The binder covers a patch of strands and loops on a cupin type-2 domain-containing protein from Ilyonectria, where an exposed strand edge lies among nonpolar and acidic side chains. The starting design, a 63-residue minibinder, pairs its second strand with that edge and rests its first helix and a loop on the nearby surface. All structures and binding outcomes here are computed, not measured.

Target sequence: MAQSTNPFPPGRRVVTSHNAEGAAVIKIDDVIPTKPTDFGIDIGRIWVSTEHPADVQSSEDKSLIDAGLAPSGSQVNFVDFPPNTKVIHHRTTTLDYVFVHKGAVVLELDDGSRTKLQAGDSAVVQAGMHSWQNEDTEWARVFSVMVAAQPPSIGGKTLEFEIKETPENA

Starting binder: GEEIKEVEVEVLIKNSFGEDIKLKLRIYADPNDEELIEEKVKKLLKYAKDLVGDIKVLEVFEK

Each variant is made from the baseline, the best design so far, and compared with it. Residues belong to the binder unless marked as the target's.

## Variant 1: Ile21 and Leu23

Q: Claim: the p.Ile21Gln, p.Leu23Asn variant is a better binder than the baseline. Agree or disagree?

A: Disagree; it is predicted to bind far worse. On the pairing strand, Ile21 lies against target Phe161, and Leu23 against target Phe161, Glu162 and Ile163. Gln21 has no lasting contact, and Asn23 keeps only target Phe161. Polar amides probably cover this greasy patch poorly, despite new backbone hydrogen bonds from the helix. The baseline stands.

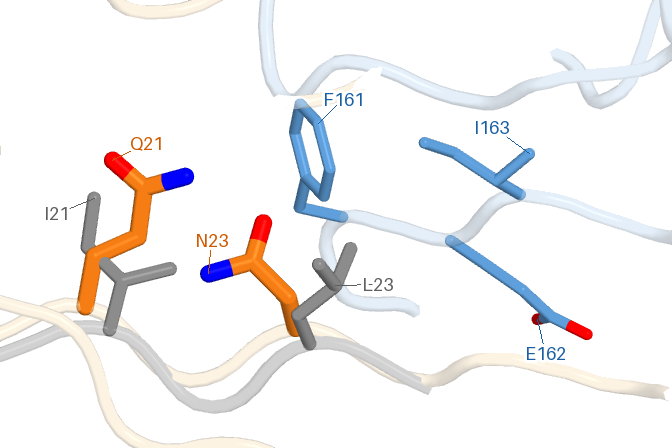
p.Leu23Asn and p.Ile21Gln, with old side chains gray, new ones orange, and target Phe161, Glu162 and Ile163 blue. Throughout, dashed lines are the polar contacts of just the one model drawn; a bond that most other predictions lack is treated as absent in the text.

## Variant 2: Lys22 and Tyr47

Q: If the p.Lys22Pro, p.Tyr47Phe variant were made, would it lose grip on the target?

A: No, its grip is expected to tighten, and it becomes the baseline. On the strand, Pro22 still touches target Glu160 but gives up lysine's salt bridge. On the helix, Phe47 keeps tyrosine's contacts with target Phe39, Ile88 and Ile163 and leaves target Asp38. A ring without a hydroxyl may suit those nonpolar neighbours, though either substitution could be responsible.

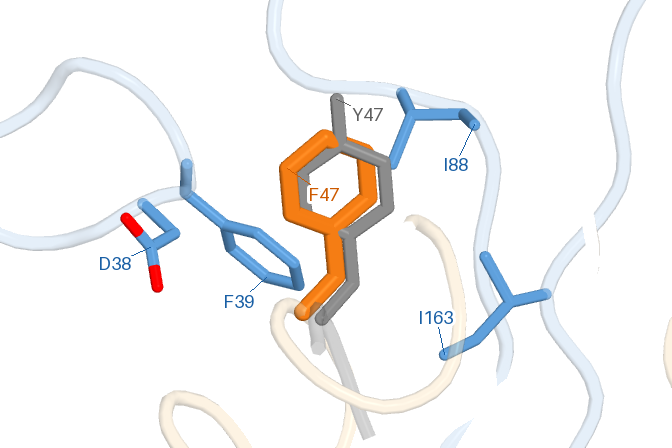
p.Tyr47Phe with target Asp38, Phe39, Ile88 and Ile163.

## Variant 3: Lys24 and Leu44

Q: Is the p.Lys24Arg, p.Leu44His variant likely to gain or lose affinity?

A: It is predicted to lose a great deal, and is dropped. Arg24 preserves the strand's backbone hydrogen bonds and also reaches target Glu160. In the helix, His44 trades leucine's contact with target Ile163 for a hydrogen bond to target Glu165. The binder shifts, and Phe17 and Glu19 leave target Pro71. Lost nonpolar packing may outweigh the new bond.

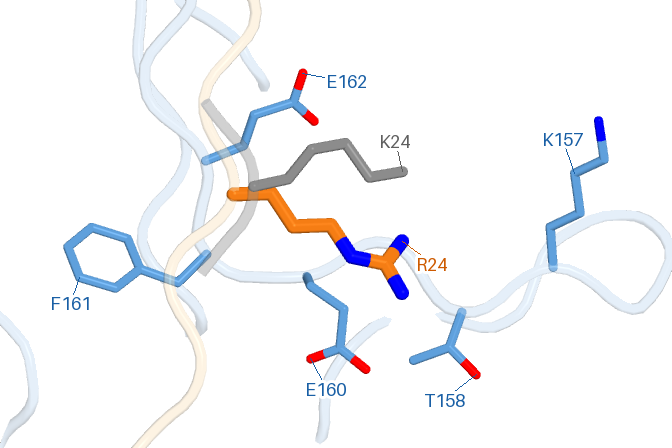
p.Lys24Arg with target Lys157, Glu160, Phe161 and Glu162.

## Variant 4: Leu23 and Ala48

Q: Is the p.Leu23Gln, p.Ala48Arg variant affinity-enhancing, affinity-reducing or neutral?

A: Strongly affinity-reducing in the prediction, so the baseline stays. Leu23 lies along target Phe161 to Ile163, while Ala48 on the helix grazes target Ile163. The variant cannot be placed reliably, so its contacts are unknown. A polar amide and a bulky charge plausibly both fit this nonpolar region badly.

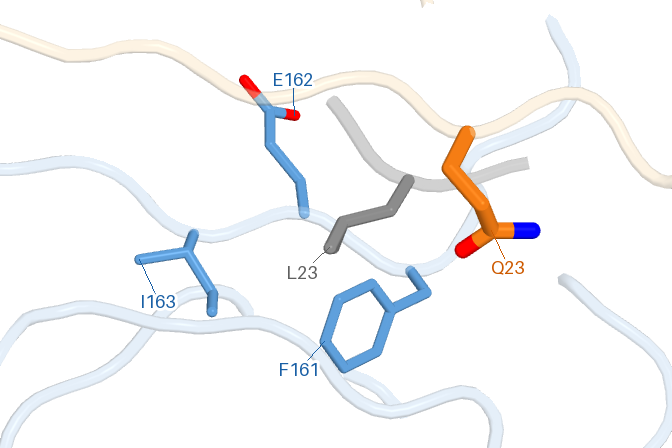
p.Leu23Gln with target Phe161, Glu162 and Ile163.

## Variant 5: Tyr28 and Lys40

Q: Does the p.Tyr28Val, p.Lys40Ile variant hold the target more tightly?

A: Seemingly not; its modelled grip stays similar, and it is not kept. On the strand, Val28 retains the backbone hydrogen bond to target Glu165 but lacks the ring's reach to target Pro167 and Ala170. On the helix, Ile40 touches target Glu165 without lysine's salt bridge. Either these losses matter little, or new contacts from Ile4 and Ile13 offset them.

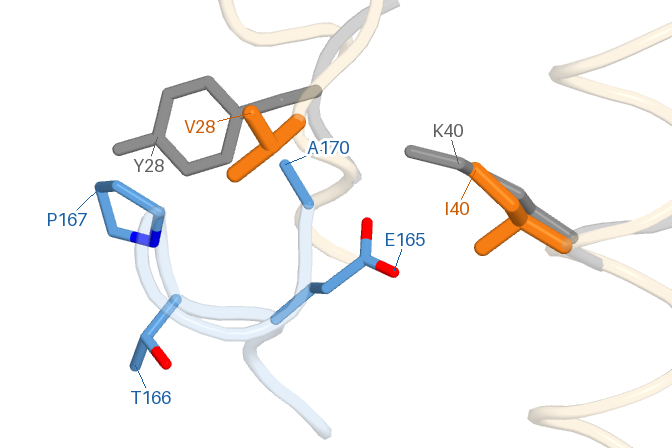
p.Tyr28Val and p.Lys40Ile with target Glu165, Thr166, Pro167 and Ala170.

## Variant 6: Asp50 and Gly53

Q: Is the p.Asp50Leu, p.Gly53Met variant predicted to strengthen or weaken binding?

A: It is predicted to weaken it greatly, and is discarded. Asp50, on the helix, touches target Thr37 and hydrogen-bonds to the backbone of target Asp38, despite their like charges. Gly53, in the following loop, brushes target Ala67 and Gly68. No dependable arrangement emerges for the variant, so contacts cannot explain the loss. The loop may need glycine's small size or flexibility.

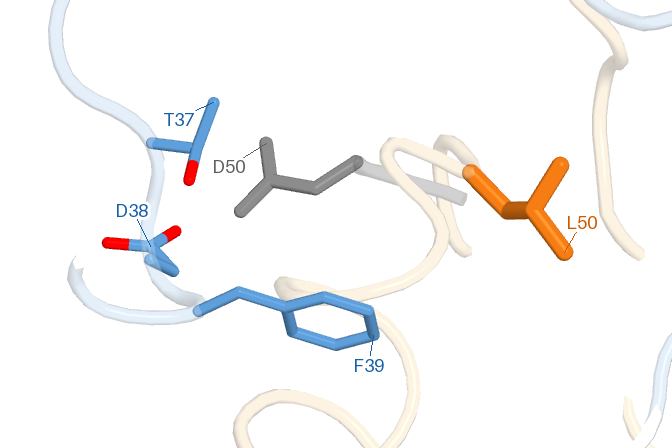
p.Asp50Leu, laid onto the earlier design's pose, with target Thr37, Asp38 and Phe39.

## Variant 7: Ile27 and Phe47

Q: Claim: the p.Ile27Val, p.Phe47Ala variant binds better than the baseline. Agree or disagree?

A: Disagree; its computed binding is worse, and the baseline holds. Ala47 keeps target Phe39 but cannot reach target Ile88 and Ile163 as the ring does. On the strand, the shorter Val27 nearly loses contact with target Glu165. The gap left by the ring seems the likelier cause.

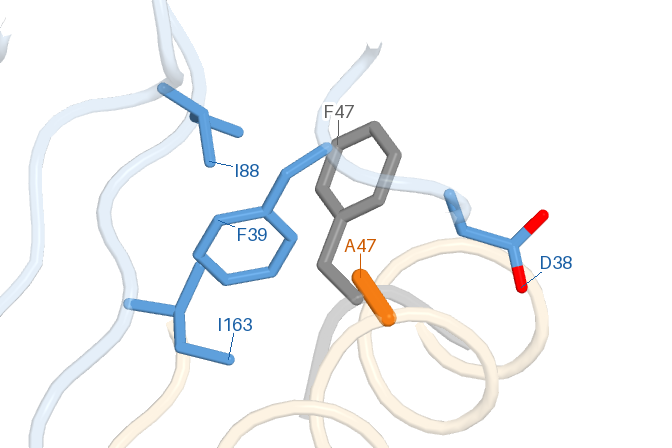
p.Phe47Ala with target Phe39, Ile88 and Ile163.

## Variant 8: Phe17 and Asp50

Q: If the p.Phe17Tyr, p.Asp50Lys variant were made, would it lose grip?

A: Yes, its grip is predicted to loosen sharply, and it is set aside. Phe17, in a loop, nestles among target Thr50, Ala67, Leu69, Ala70 and Pro71. Tyr17 keeps only the first, meeting target Glu51 and Ser72 instead. Lys50 loses aspartate's contacts and forms no steady salt bridge with target Asp38. The hydroxyl may draw the ring from its niche, but both substitutions could contribute.

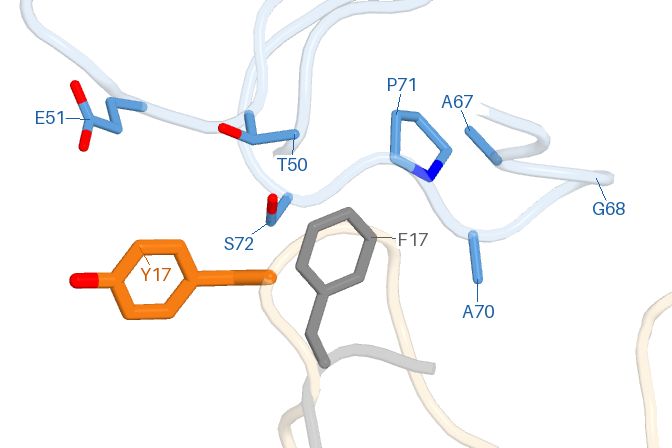
p.Phe17Tyr with target Thr50, Glu51, Ala67, Pro71 and Ser72.

## Variant 9: Tyr28 and Asp50

Q: Is the p.Tyr28Phe, p.Asp50Ala variant likely to gain or lose affinity?

A: It is expected to gain affinity, and both substitutions carry forward. Phe28 reproduces tyrosine's contacts. Ala50 gives up a hydrogen bond and rests against target Phe39, removing a negative charge from beside target Asp38. Relieved repulsion may help, but cannot guarantee a gain: the Leu50 and Lys50 variants also remove that charge.

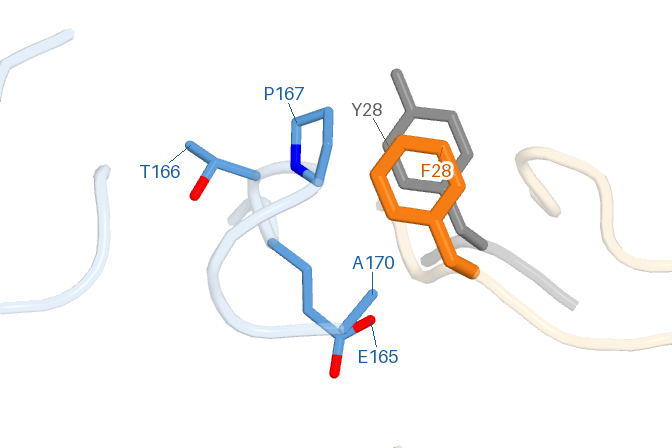
p.Tyr28Phe with target Glu165, Thr166, Pro167 and Ala170.

## Variant 10: Leu25 and Phe47

Q: Does the p.Leu25Met, p.Phe47Glu variant class as affinity-enhancing, affinity-reducing or neutral?

A: Affinity-reducing, by a large computed margin, so it is dropped. Baseline Phe47 sits among target Phe39, Val87, Ile88, His90 and Ile163, whereas Glu47 reaches only the first. On the strand, Met25 loses most of leucine's contact with target Ile163. A carboxylate is probably costly to bury in this largely nonpolar pocket.

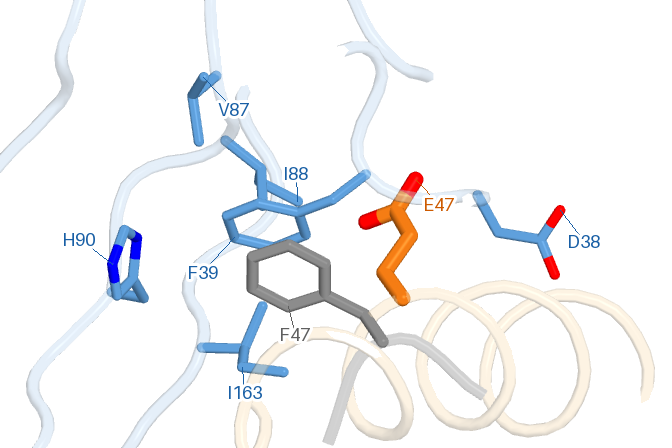
p.Phe47Glu with target Phe39, Val87, Ile88, His90 and Ile163.

## Variant 11: Phe17 and Ala48

Q: Does the p.Phe17Leu, p.Ala48Leu variant hold on more tightly?

A: Seemingly not; its predicted grip loosens, and the baseline remains. Leu17 keeps target Thr50 and Ala67 but misses target Ala70 and Pro71. Leu48 touches target Phe161 as alanine does, while nearby Leu51 loses target His90, Thr92 and Phe161. The added bulk may prop the helix away.

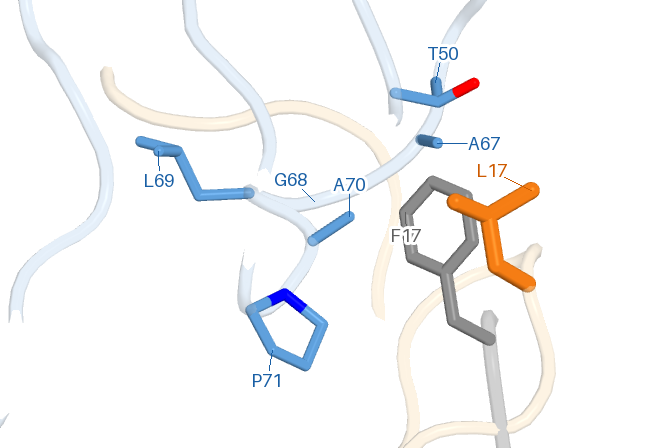
p.Phe17Leu with target Thr50, Ala67, Ala70 and Pro71.

## Variant 12: Ile27, Lys40 and Asp54

Q: Is the p.Ile27Leu, p.Lys40Gln, p.Asp54Val variant predicted to strengthen or weaken binding?

A: It is predicted to weaken it severely, and is not kept. Leu27 and Gln40 only skim target Glu165, which loses both its salt bridge and its hydrogen bond with the Phe28 backbone. In the loop, Val54 removes a like charge near target Asp66 but finds no partner. Since variant 5 tolerates losing the salt bridge, the wider loosening here is a likelier explanation.

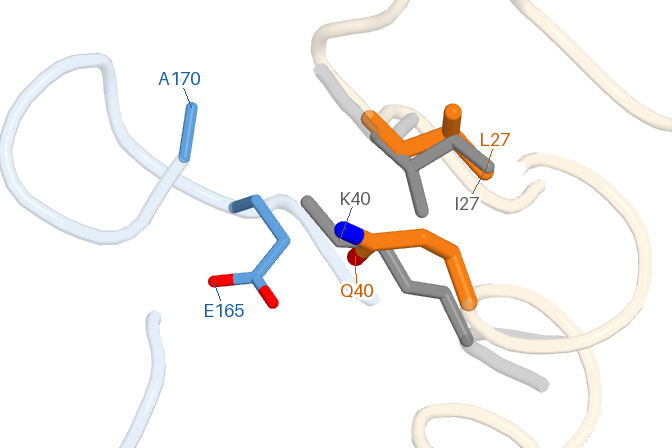
p.Lys40Gln and p.Ile27Leu with target Glu165 and Ala170.

## Variant 13: Ser16 and Lys24

Q: Claim: the p.Ser16Ala, p.Lys24Gly variant is a better binder than the baseline. Agree or disagree?

A: Disagree; predicted binding is about equal, leaving the baseline unchanged. In the loop, Ala16 loses serine's faint contact with target Ala67. Gly24 loses lysine's packing against target Glu162 but keeps the backbone hydrogen bonds to target Phe161 and Ile163. Position 24 apparently works mainly through its backbone.

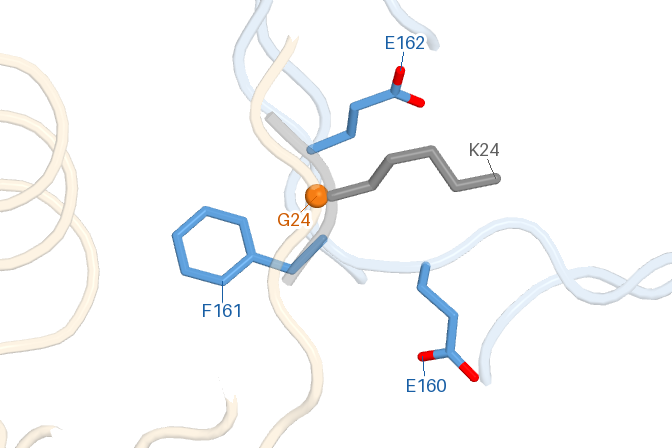
p.Lys24Gly with target Glu160, Phe161 and Glu162.

## Variant 14: Ile27 and Lys43

Q: If the p.Ile27Val, p.Lys43Tyr variant were made, would it lose grip?

A: No, its modelled grip tightens, making it the baseline. Lys43, on the helix, has no regular partner, but Tyr43 lies against target Phe39 and Ile88. Leu44 and Lys46 gain contacts on that patch, and Glu6 forms a salt bridge with target Lys164. Val27 draws back from target Glu165, so the new ring is the more plausible contributor, though it is not tested alone.

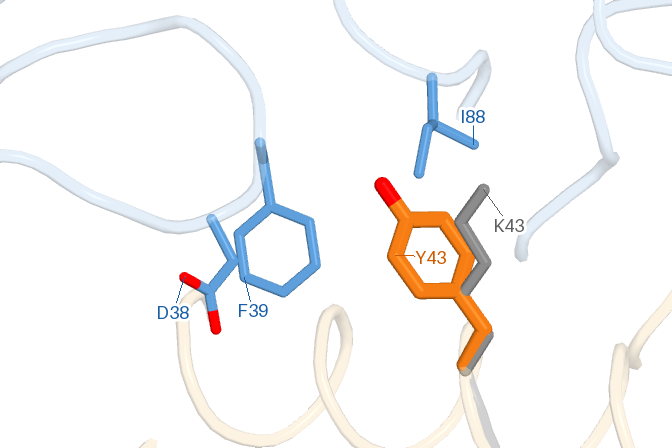
p.Lys43Tyr with target Asp38, Phe39 and Ile88.

## Variant 15: Ala50, Asp54 and Glu62

Q: Is the p.Ala50Ile, p.Asp54Asn, p.Glu62Val variant likely to gain or lose affinity?

A: A gain is predicted, and all three substitutions carry forward. Ile50 keeps target Phe39 and adds target Thr37. Asn54 removes the negative charge beside target Asp66. Position 62, on the third strand, has no steady contact before or after. Fuller packing and less repulsion may together outweigh losing the Glu6 salt bridge and Tyr43's contact with target Ile88.

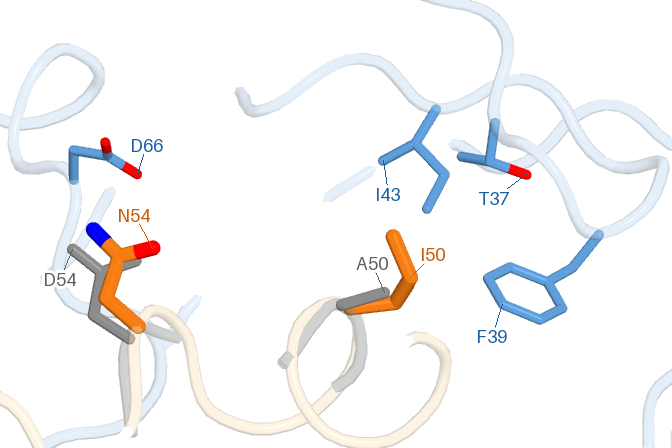
p.Ala50Ile and p.Asp54Asn with target Thr37, Phe39, Ile43 and Asp66.

## Variant 16: Ser16, Phe17 and Asp20

Q: Is the p.Ser16Ala, p.Phe17Met, p.Asp20Glu variant affinity-enhancing, affinity-reducing or neutral?

A: Neutral, as computed, so the baseline stays. Met17 keeps target Thr50 and Ala67 but lacks the ring's contacts with target Ala70 and Pro71. Position 16 moves from target Ala67 to target Asp66, which Asn54 also engages, perhaps compensating. Neither acid at strand position 20 holds a contact.

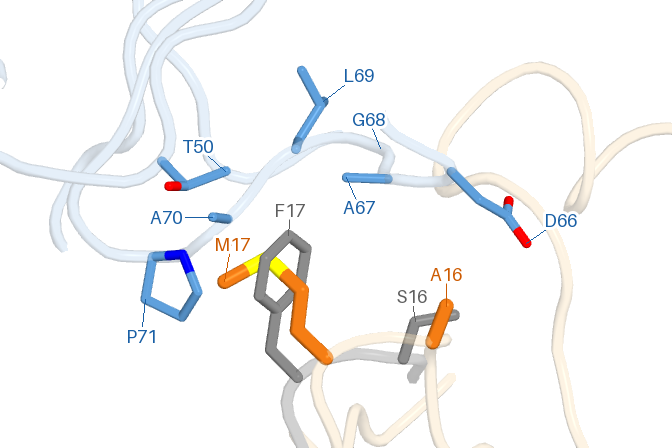
p.Phe17Met and p.Ser16Ala with target Thr50, Asp66, Ala67, Ala70 and Pro71.

## Variant 17: Val27 and Ile50

Q: Does the p.Val27Asn, p.Ile50Gln variant hold the target more tightly?

A: Seemingly not; its predicted grip is much looser, and it is discarded. Gln50 touches target Thr37 and Phe39 as isoleucine does, and Asn27 meets target Glu165 more fully than valine, so these contacts do not explain the loss. Elsewhere, Leu44 leaves target Ile88 and Ile163. Polar amides may unsettle the strand or the nonpolar packing.

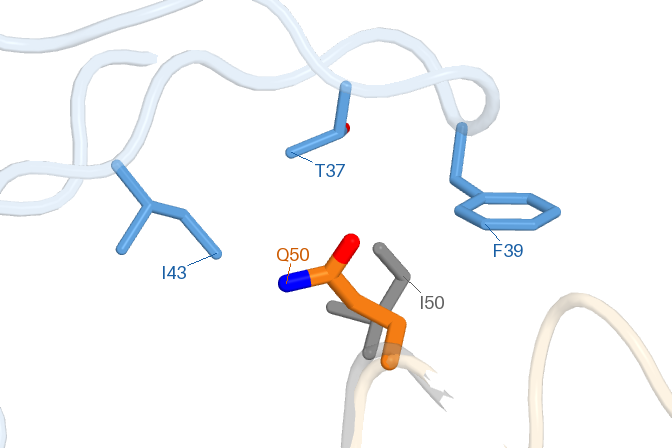
p.Ile50Gln with target Thr37, Phe39 and Ile43.

## What the target wants

The best design overall is variant 15, predicted to bind far better than the start, with a confidently modelled interface. Relative to the start, it carries p.Lys22Pro, p.Ile27Val, p.Tyr28Phe, p.Lys43Tyr, p.Tyr47Phe, p.Asp50Ile, p.Asp54Asn and p.Glu62Val.

Final binder: GEEIKEVEVEVLIKNSFGEDIPLKLRVFADPNDEELIEEKVKYLLKFAKILVGNIKVLEVFVK

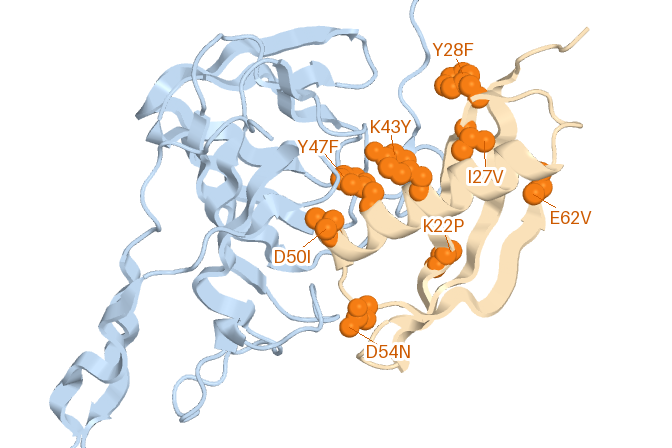
The whole final complex, with the target pale blue, the binder pale orange and side chains that differ from the start as orange spheres.

Because substitutions come in groups, preferences at single positions are inferences. The predictions favor a strand whose backbone at positions 24, 26 and 28 hydrogen-bonds to target Phe161, Ile163 and Glu165. Nonpolar Ile21, Leu23 and Leu25 cover target Phe161 and Ile163, while Arg26 pairs with target Glu162. Side chains at 24, 28 and 40 appear to have some latitude while the backbone bonds and pose survive.

On the helix, the predictions favor phenylalanine at 47, between target Phe39, Ile88 and Ile163, supported by an aromatic residue at 43, leucines at 44 and 51, a small residue at 48, and isoleucine or alanine at 50. In the loops, they favor phenylalanine, or perhaps methionine, at 17, glycine at 53, and neutral asparagine at 54. They disfavor polar or charged replacements at 21, 23, 44 and 47, a cavity at 47, bulk at 48, and a hydroxyl on the ring at 17.